# Recognizing an arginine-rich face of an ArsR regulator

A surface rich in arginine poses a mixed chemical problem. Each arginine ends in a positive charge that needs water or a polar partner, yet its flat head and hydrocarbon stem also offer surfaces for packing. The target here, an ArsR family transcriptional regulator, presents such a face across its helices and strands, and its partner is a 92-residue minibinder.

Target sequence: MSASEPLRQETNERGTWDDVRDLPPSAKLVAKVLEYNDTMTQQQLADETLLPSRTVRYALNRLDEENVIDSRFSFSDARKRLYSLDIQS

Starting binder: SEKYRSKYALVSQEKDESGEEMVQIETKSKRFYRELYRALKEAGYDDVMIERLKSDKYPDPDGYRYYVFVYSDDEKLFEKVKKIAEEVAKNL

Backbone model:
Amino acid sequence: MSASEPLRQETNERGTWDDVRDLPPSAKLVAKVLEYNDTMTQQQLADETLLPSRTVRYALNRLDEENVIDSRFSFSDARKRLYSLDIQS
Amino acid sequence: SEKYRSKYALVSQEKDESGEEMVQIETKSKRFYRELYRALKEAGYDDVMIERLKSDKYPDPDGYRYYVFVYSDDEKLFEKVKKIAEEVAKNL
């Protein structure tokens, strides 16, 4: 993590693409894949980005810290977590 | 699978969609969630996800809870994460 503390409460405000600009390439890639494909699981992101699962998890964490993604459990399979962009232009 | 419930959290050994083992912590407390994440990083866990997810186990008006998912090859992962969670709870 950078020198600044990432989890200070930014509450209710969605992030923007400017907040993604300085993130690692893996996070930018995951964000763009979500932009093009809407809602995806962790496994679908790994498959589409060709990143290791651990790297996808790290990327999702970084995006979540910037309030630019939303996540929920799949209605059909509670082991699946679904991710989508929640970003303000 | 192993489970531990306290007044702050439900800690459980789970499998994700790919069958990979992890420890899940579910809580309504944003403060506990943030302090737990910080404590896990300080303890050296570097594959930790934090998420706000909808859960049918703890319905509320918005339907969301805070989750921490810890991935590690440690056989004692559940017990170690449980101890960290207990220490965090003591300091809230």

Structures and outcomes alike are computed, so a prediction rather than an assay decides how each mutant fares. Each mutant is compared with its parent, the best design up to that point.

## The first helix and the loop at position 71

The first mutation is R to K at position 38, in the binder's first helix, where the arginine has no lasting contact with the target. It is predicted to be harmless, and the parent stays. Lysine finds no steady partner either, which probably explains why exchanging these positive side chains matters so little.

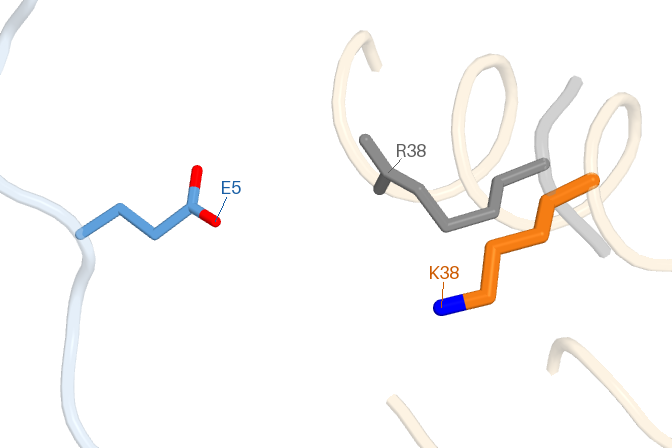
R to K at binder position 38, with the old side chain in gray, the new one in orange and target residue E5 in blue. Dashes in these pictures mark polar contacts in a single prediction; the discussion ignores those that don't recur across predictions.

Next is Y to D at position 71, a loop tyrosine that lies against the target's R57 and hydrogen bonds to its R81. The mutant comes out far behind in the prediction and cannot be placed reliably on the target. An acid might seem suited to these arginines, but the short aspartate probably lacks the reach and packing surface of tyrosine.

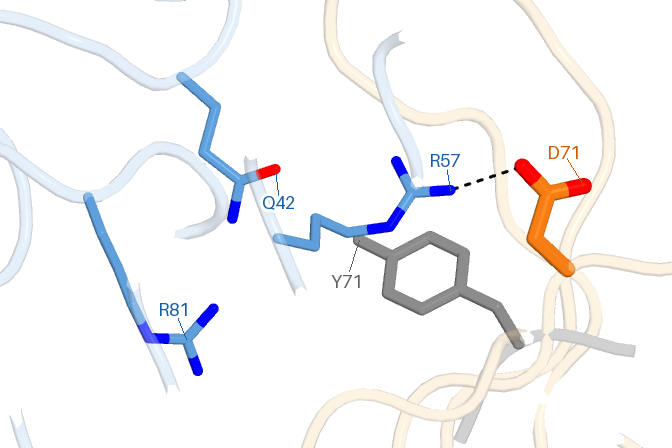
Y to D at position 71, with target residues Q42, R57 and R81.

## The fourth strand and the loop at position 17

E to M at position 51 replaces a glutamate in the binder's fourth strand that forms a salt bridge with target R81 and both touches and hydrogen bonds to target Y83. This mutant scores far above the parent and takes its place. Methionine packs against the target's S71, R72, F73 and R81, and binder F69 now reaches F73 too. The patch appears to reward nonpolar packing more than charge pairing.

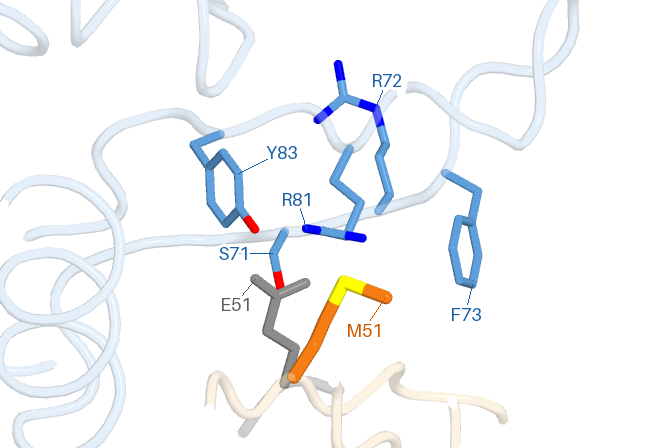
E to M at position 51, with target residues S71, R72, F73, R81 and Y83.

A double mutant combines E to Y at position 17 with Y to L at position 67. Binder E17 hydrogen bonds to the target's T41, rests against T41, Q43, R79 and K80, and pairs backbone to backbone with R79. Binder Y67, in the fifth strand, touches target F73. The pair is expected to hurt greatly, and no dependable binding arrangement emerges. Either loss could be responsible.

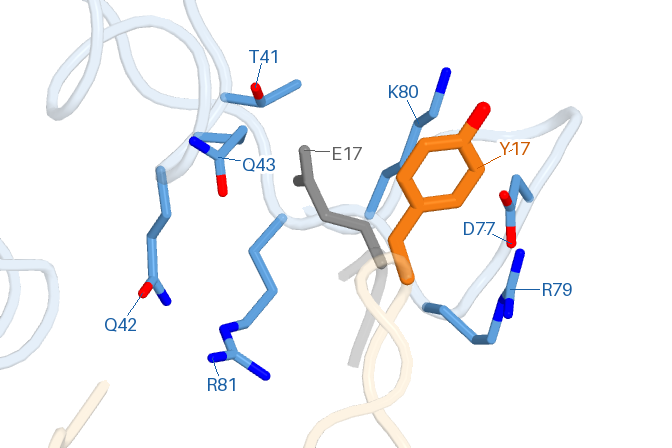
E to Y at position 17, laid onto the parent's pose, with target residues including T41, Q43, R79 and K80.

I to Q at position 50 alters a strand residue whose backbone hydrogen bonds to target N61. The mutant scores far below the parent. The binder shifts, with glutamine now touching target R57 and hydrogen bonding to target R81. Binder E17 loses its backbone bond to target R79, and binder R34 its salt bridge to target E10. The long amide may favor a competing, poorer alignment.

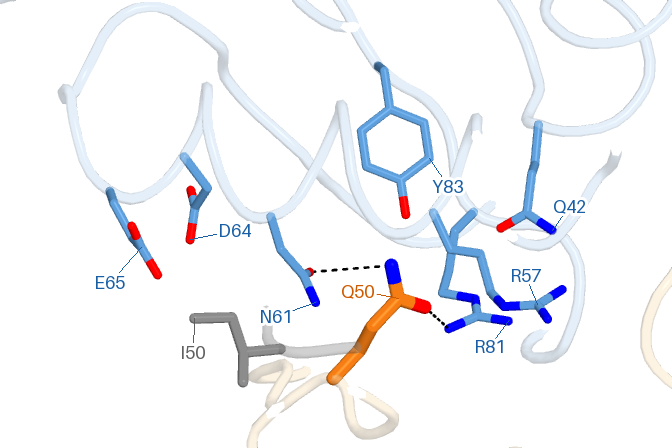
I to Q at position 50, with target residues including R57, N61 and R81.

Just past the strand, L to P at position 53 replaces a loop leucine lying against the target's R72 and F73. The mutant comes out ahead in the prediction and becomes the parent. Proline keeps only the R72 contact, but neighboring binder K54 now touches target D70 and hydrogen bonds to the target's N67 and I69 backbone. Proline's restricted backbone plausibly holds the loop in a useful shape.

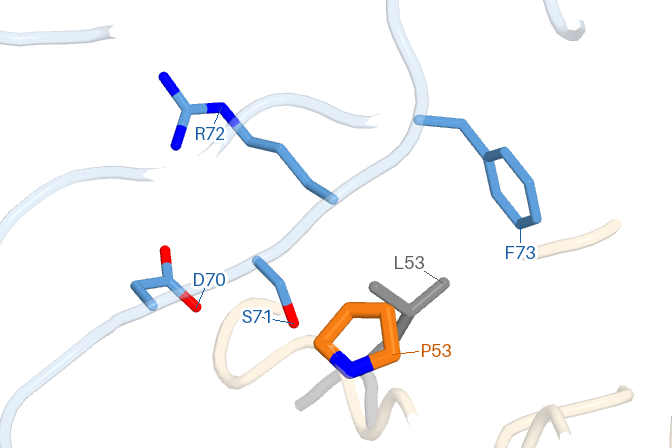
L to P at position 53, with target residues D70, S71, R72 and F73.

E to K at position 17 reverses the charge of the glutamate that engages the target's T41, K80 and R79 backbone. The change is predicted to be harmful. Lysine forms a salt bridge with target D77 but gives up the glutamate's contacts. The new ion pair apparently cannot make up for them, perhaps because the target's R79 and K80 make this a poor setting for positive charge.

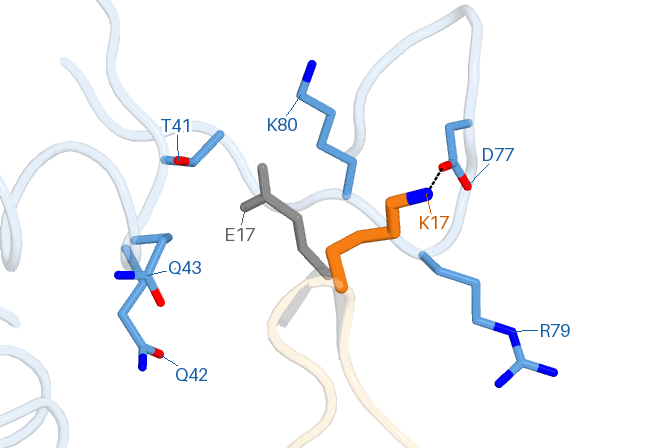
E to K at position 17, with target residues including T41, D77, R79 and K80.

K to R at position 15 arrives with D to S at position 47. Binder K15, in the second strand, only grazes target R79, while loop residue D47 forms a salt bridge with target R57. This mutant falls far behind in the prediction. The new arginine remains marginal, and serine offers R57 a hydrogen bond. Losing the ion pair is a plausible cause, although neither mutation is tested alone.

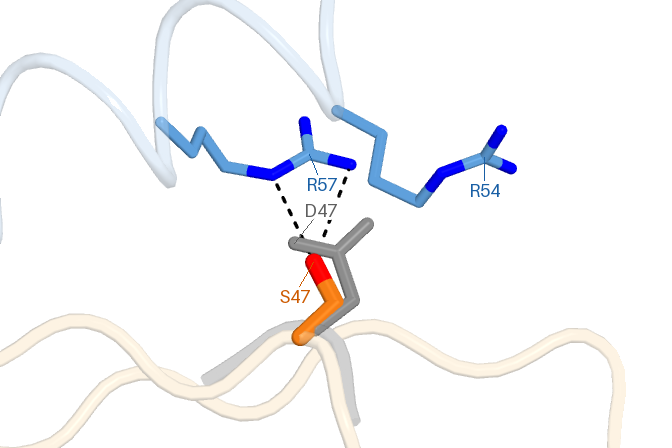
D to S at position 47, with target residues R54 and R57.

Another mutant carries R to K at position 34 and M to P at position 51. The helical R34 touches target L7, and M51 lies across the target's S71, R72, F73 and R81. Together the mutations score below the parent. Lysine still meets L7, whereas proline retains only R81. Proline's short reach and poor fit to strands could explain the decline, but a contribution from position 34 cannot be excluded.

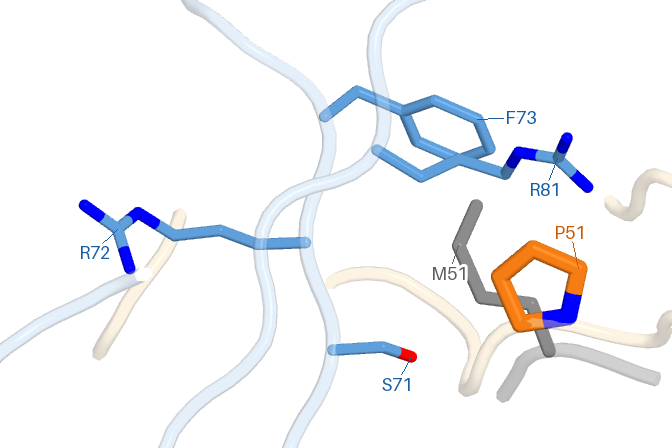
M to P at position 51, with target residues S71, R72, F73 and R81.

E to R at position 17 again replaces the partner of the target's T41, R79 and K80. It is expected to hurt badly. Arginine pairs with target D77 but sits near the like-charged R79. The binder shifts, and its K54 loses hold of target N67, D70 and D86. As with lysine, lost glutamate contacts and misplaced positive charge are the likely causes.

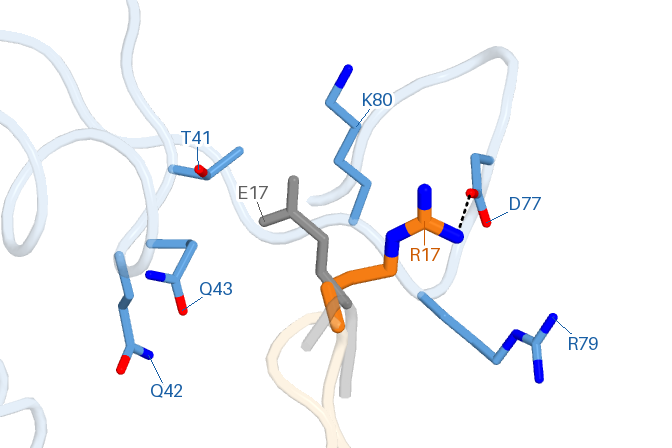
E to R at position 17, with target residues including T41, D77, R79 and K80.

## The segment from position 50 to 54

I to S at position 50 changes the side chain of the residue whose backbone bonds to target N61. The mutant scores about level with the parent, which is retained. Serine only brushes the target's D64 and S71, while binder R52 gains a salt bridge to D64. Isoleucine thus seems dispensable, and glutamine's poor showing may reflect its longer reach more than polarity itself.

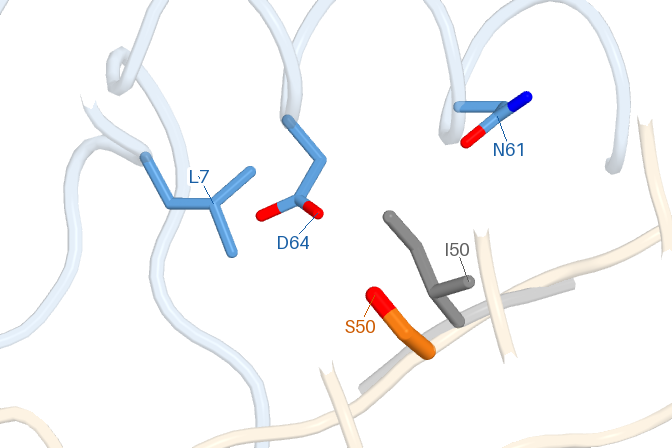
I to S at position 50, with target residues L7, N61 and D64.

K to I at position 54 replaces a loop lysine that hydrogen bonds to the target's N67, I69 and D70, rests on D70 and pairs with D86. The mutation is predicted to be harmless and is not carried forward. Isoleucine settles against target R72, binder Y37 reaches target P6, and binder R52 pairs with target D64. These gains may offset the lost polar contacts, which are often worth little when exposed to water.

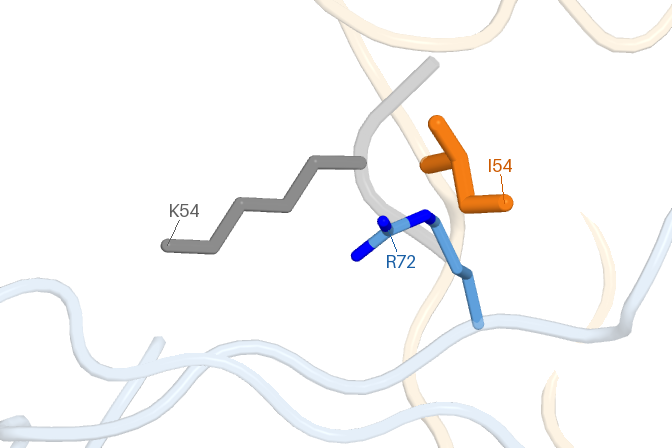
K to I at position 54, with the parent binder laid onto the new pose and target residue R72 drawn.

M to L at position 51 exchanges the side chain covering the target's S71, R72, F73 and R81. The prediction is essentially unchanged, so methionine stays. Leucine touches the same residues, suggesting that the patch calls for nonpolar bulk of about this size and has no special need for sulfur.

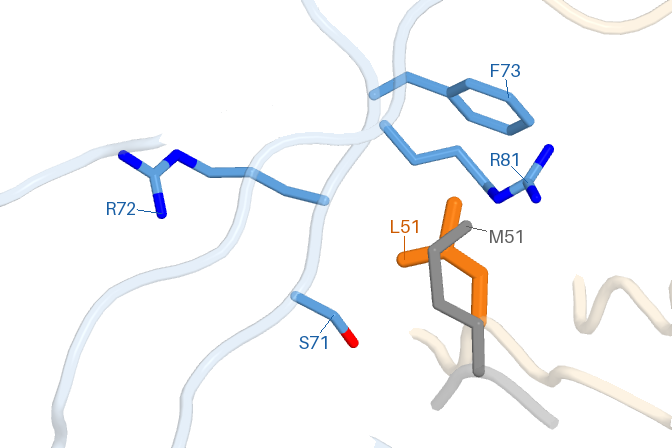
M to L at position 51, with target residues S71, R72, F73 and R81.

## Around target R57 and the flanking loops

Y to F at position 58 is paired with Y to F at position 71. Loop residue Y58 touches target F75, and Y71 spans the target's R57 and R81. The mutant comes out behind in the prediction. Binder F58 has no steady partner, while F71 keeps the R57 packing without the bond to R81. That hydroxyl bond may matter, though the two mutations cannot be separated here.

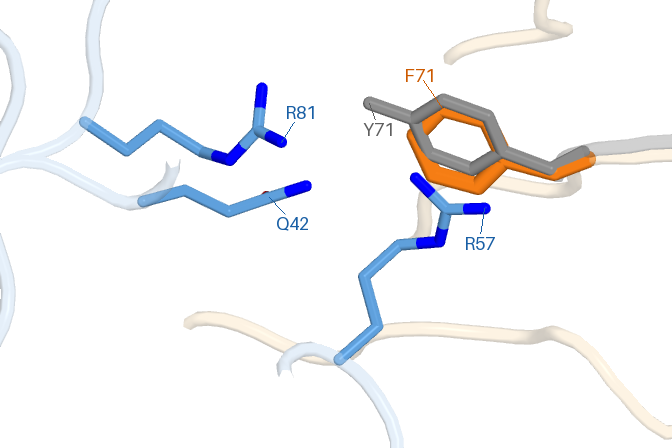
Y to F at position 71, with target residues Q42, R57 and R81.

M to W at position 49 enlarges a fourth-strand side chain nestled against the target's R57, L60 and Y83. It is predicted to be very harmful. Tryptophan keeps L60 and Y83 and adds target N61 and R81, but leaves R57. The contacts alone do not explain so large a drop; the rigid indole may fit poorly where flexible methionine can adapt.

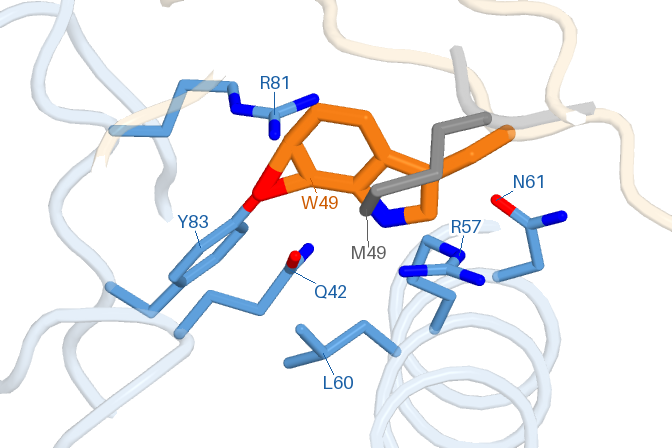
M to W at position 49, with target residues including R57, L60, N61, R81 and Y83.

Q to M at position 24 comes with R to Q at position 52. Binder Q24, in the third strand, skims target F73, and loop residue R52 lightly touches the target's Q9, E10 and S71. The pair is predicted to be helpful, and this mutant becomes the parent. Both new side chains remain peripheral, M24 near target F73 and R79, and Q52 near target S71. Elsewhere, binder D16 and E26 gain salt bridges to target R81 and R79 respectively, and binder I50 meets target L7. The benefit may be indirect and cannot be assigned to either mutation.

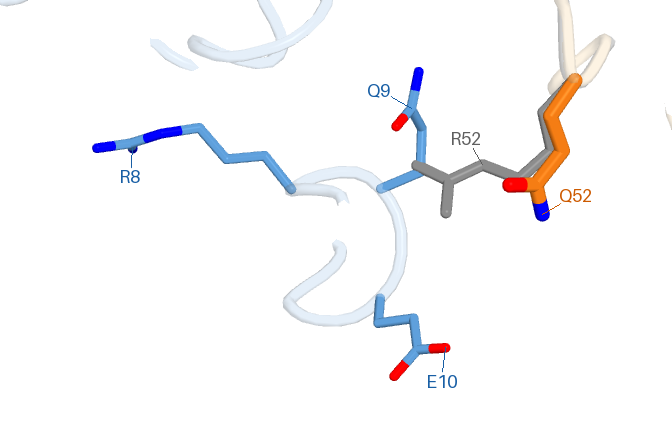
R to Q at position 52, with target residues R8, Q9 and E10.

K to V at position 54 is combined with Y to Q at position 71. The lysine engages the target's N67, I69, D70 and D86, and the tyrosine its R57 and R81. The mutant scores far below the parent, with no reliable placement. The earlier single mutations cast more suspicion on position 71, although valine at 54 is not tested alone.

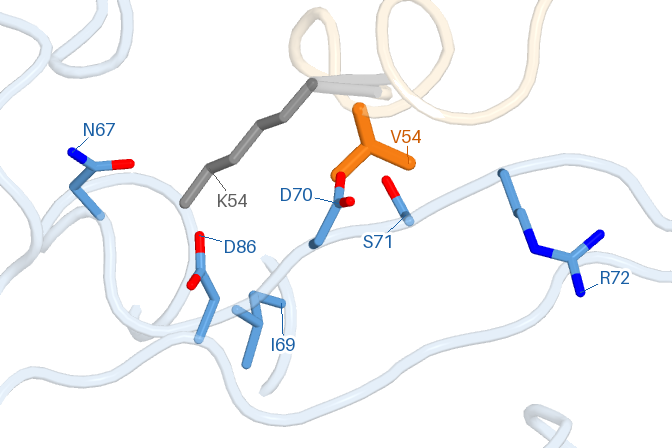
K to V at position 54, laid onto the parent's pose, with target residues including N67, I69, D70 and D86.

Y to L at position 71 puts an aliphatic side chain in place of the ring that rests on target R57 and bonds to target R81. The mutant lands far behind in the prediction. The binder sits differently, with its new leucine against the target's L50 and L51. Nonpolar character alone apparently cannot replace tyrosine's flat ring and polar tip.

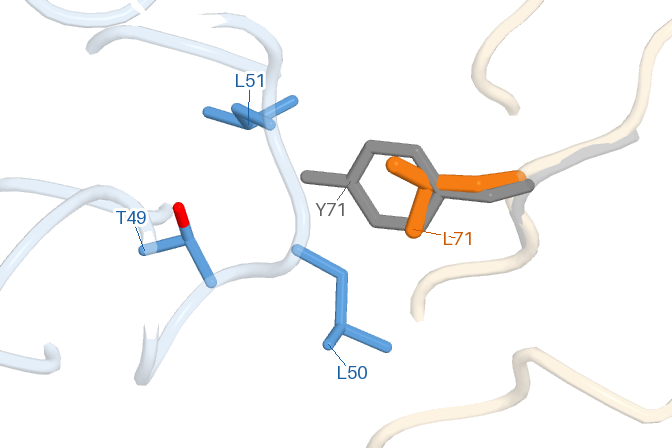
Y to L at position 71, with the parent binder laid onto the new pose and target residues T49, L50 and L51 drawn.

## The whole interface

The best design carries Q to M at position 24, E to M at position 51, R to Q at position 52 and L to P at position 53. It scores far above the starting binder, and its interface is predicted with confidence.

Final binder: SEKYRSKYALVSQEKDESGEEMVMIETKSKRFYRELYRALKEAGYDDVMIMQPKSDKYPDPDGYRYYVFVYSDDEKLFEKVKKIAEEVAKNL

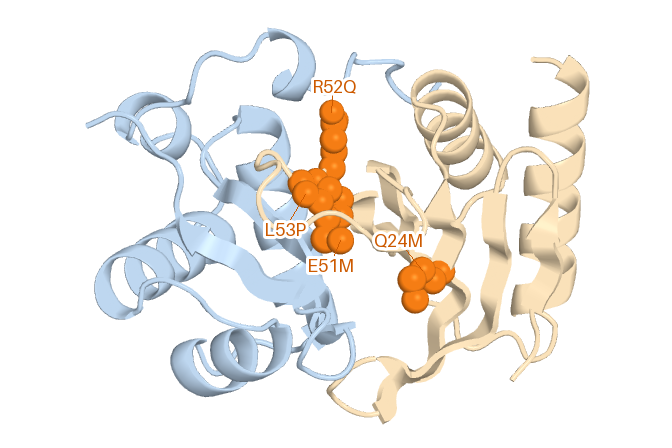
The final complex, with the target in pale blue, the binder in pale orange and side chains that differ from the start as orange spheres.

The predictions favor a nonpolar center on the binder's fourth strand. Position 51 does well with methionine or leucine against the target's S71, R72, F73 and R81, and position 49 prefers methionine to tryptophan beside target R57, L60 and Y83. Tyrosine is favored at position 71, offering a ring to target R57 and a hydroxyl to target R81. Proline suits the loop at position 53.

Around this center, the predictions favor keeping acids: glutamate at 17 near target K80 and, less certainly, aspartate at 47 beside target R54 and R57. Binder M24 and Q52 are supported only as a pair, while lysine at 38, serine at 50 and isoleucine at 54 are tolerated. The choices to avoid are positive charge at 17, tryptophan at 49, glutamine at 50, a nonaromatic residue at 71 and, probably, proline at 51.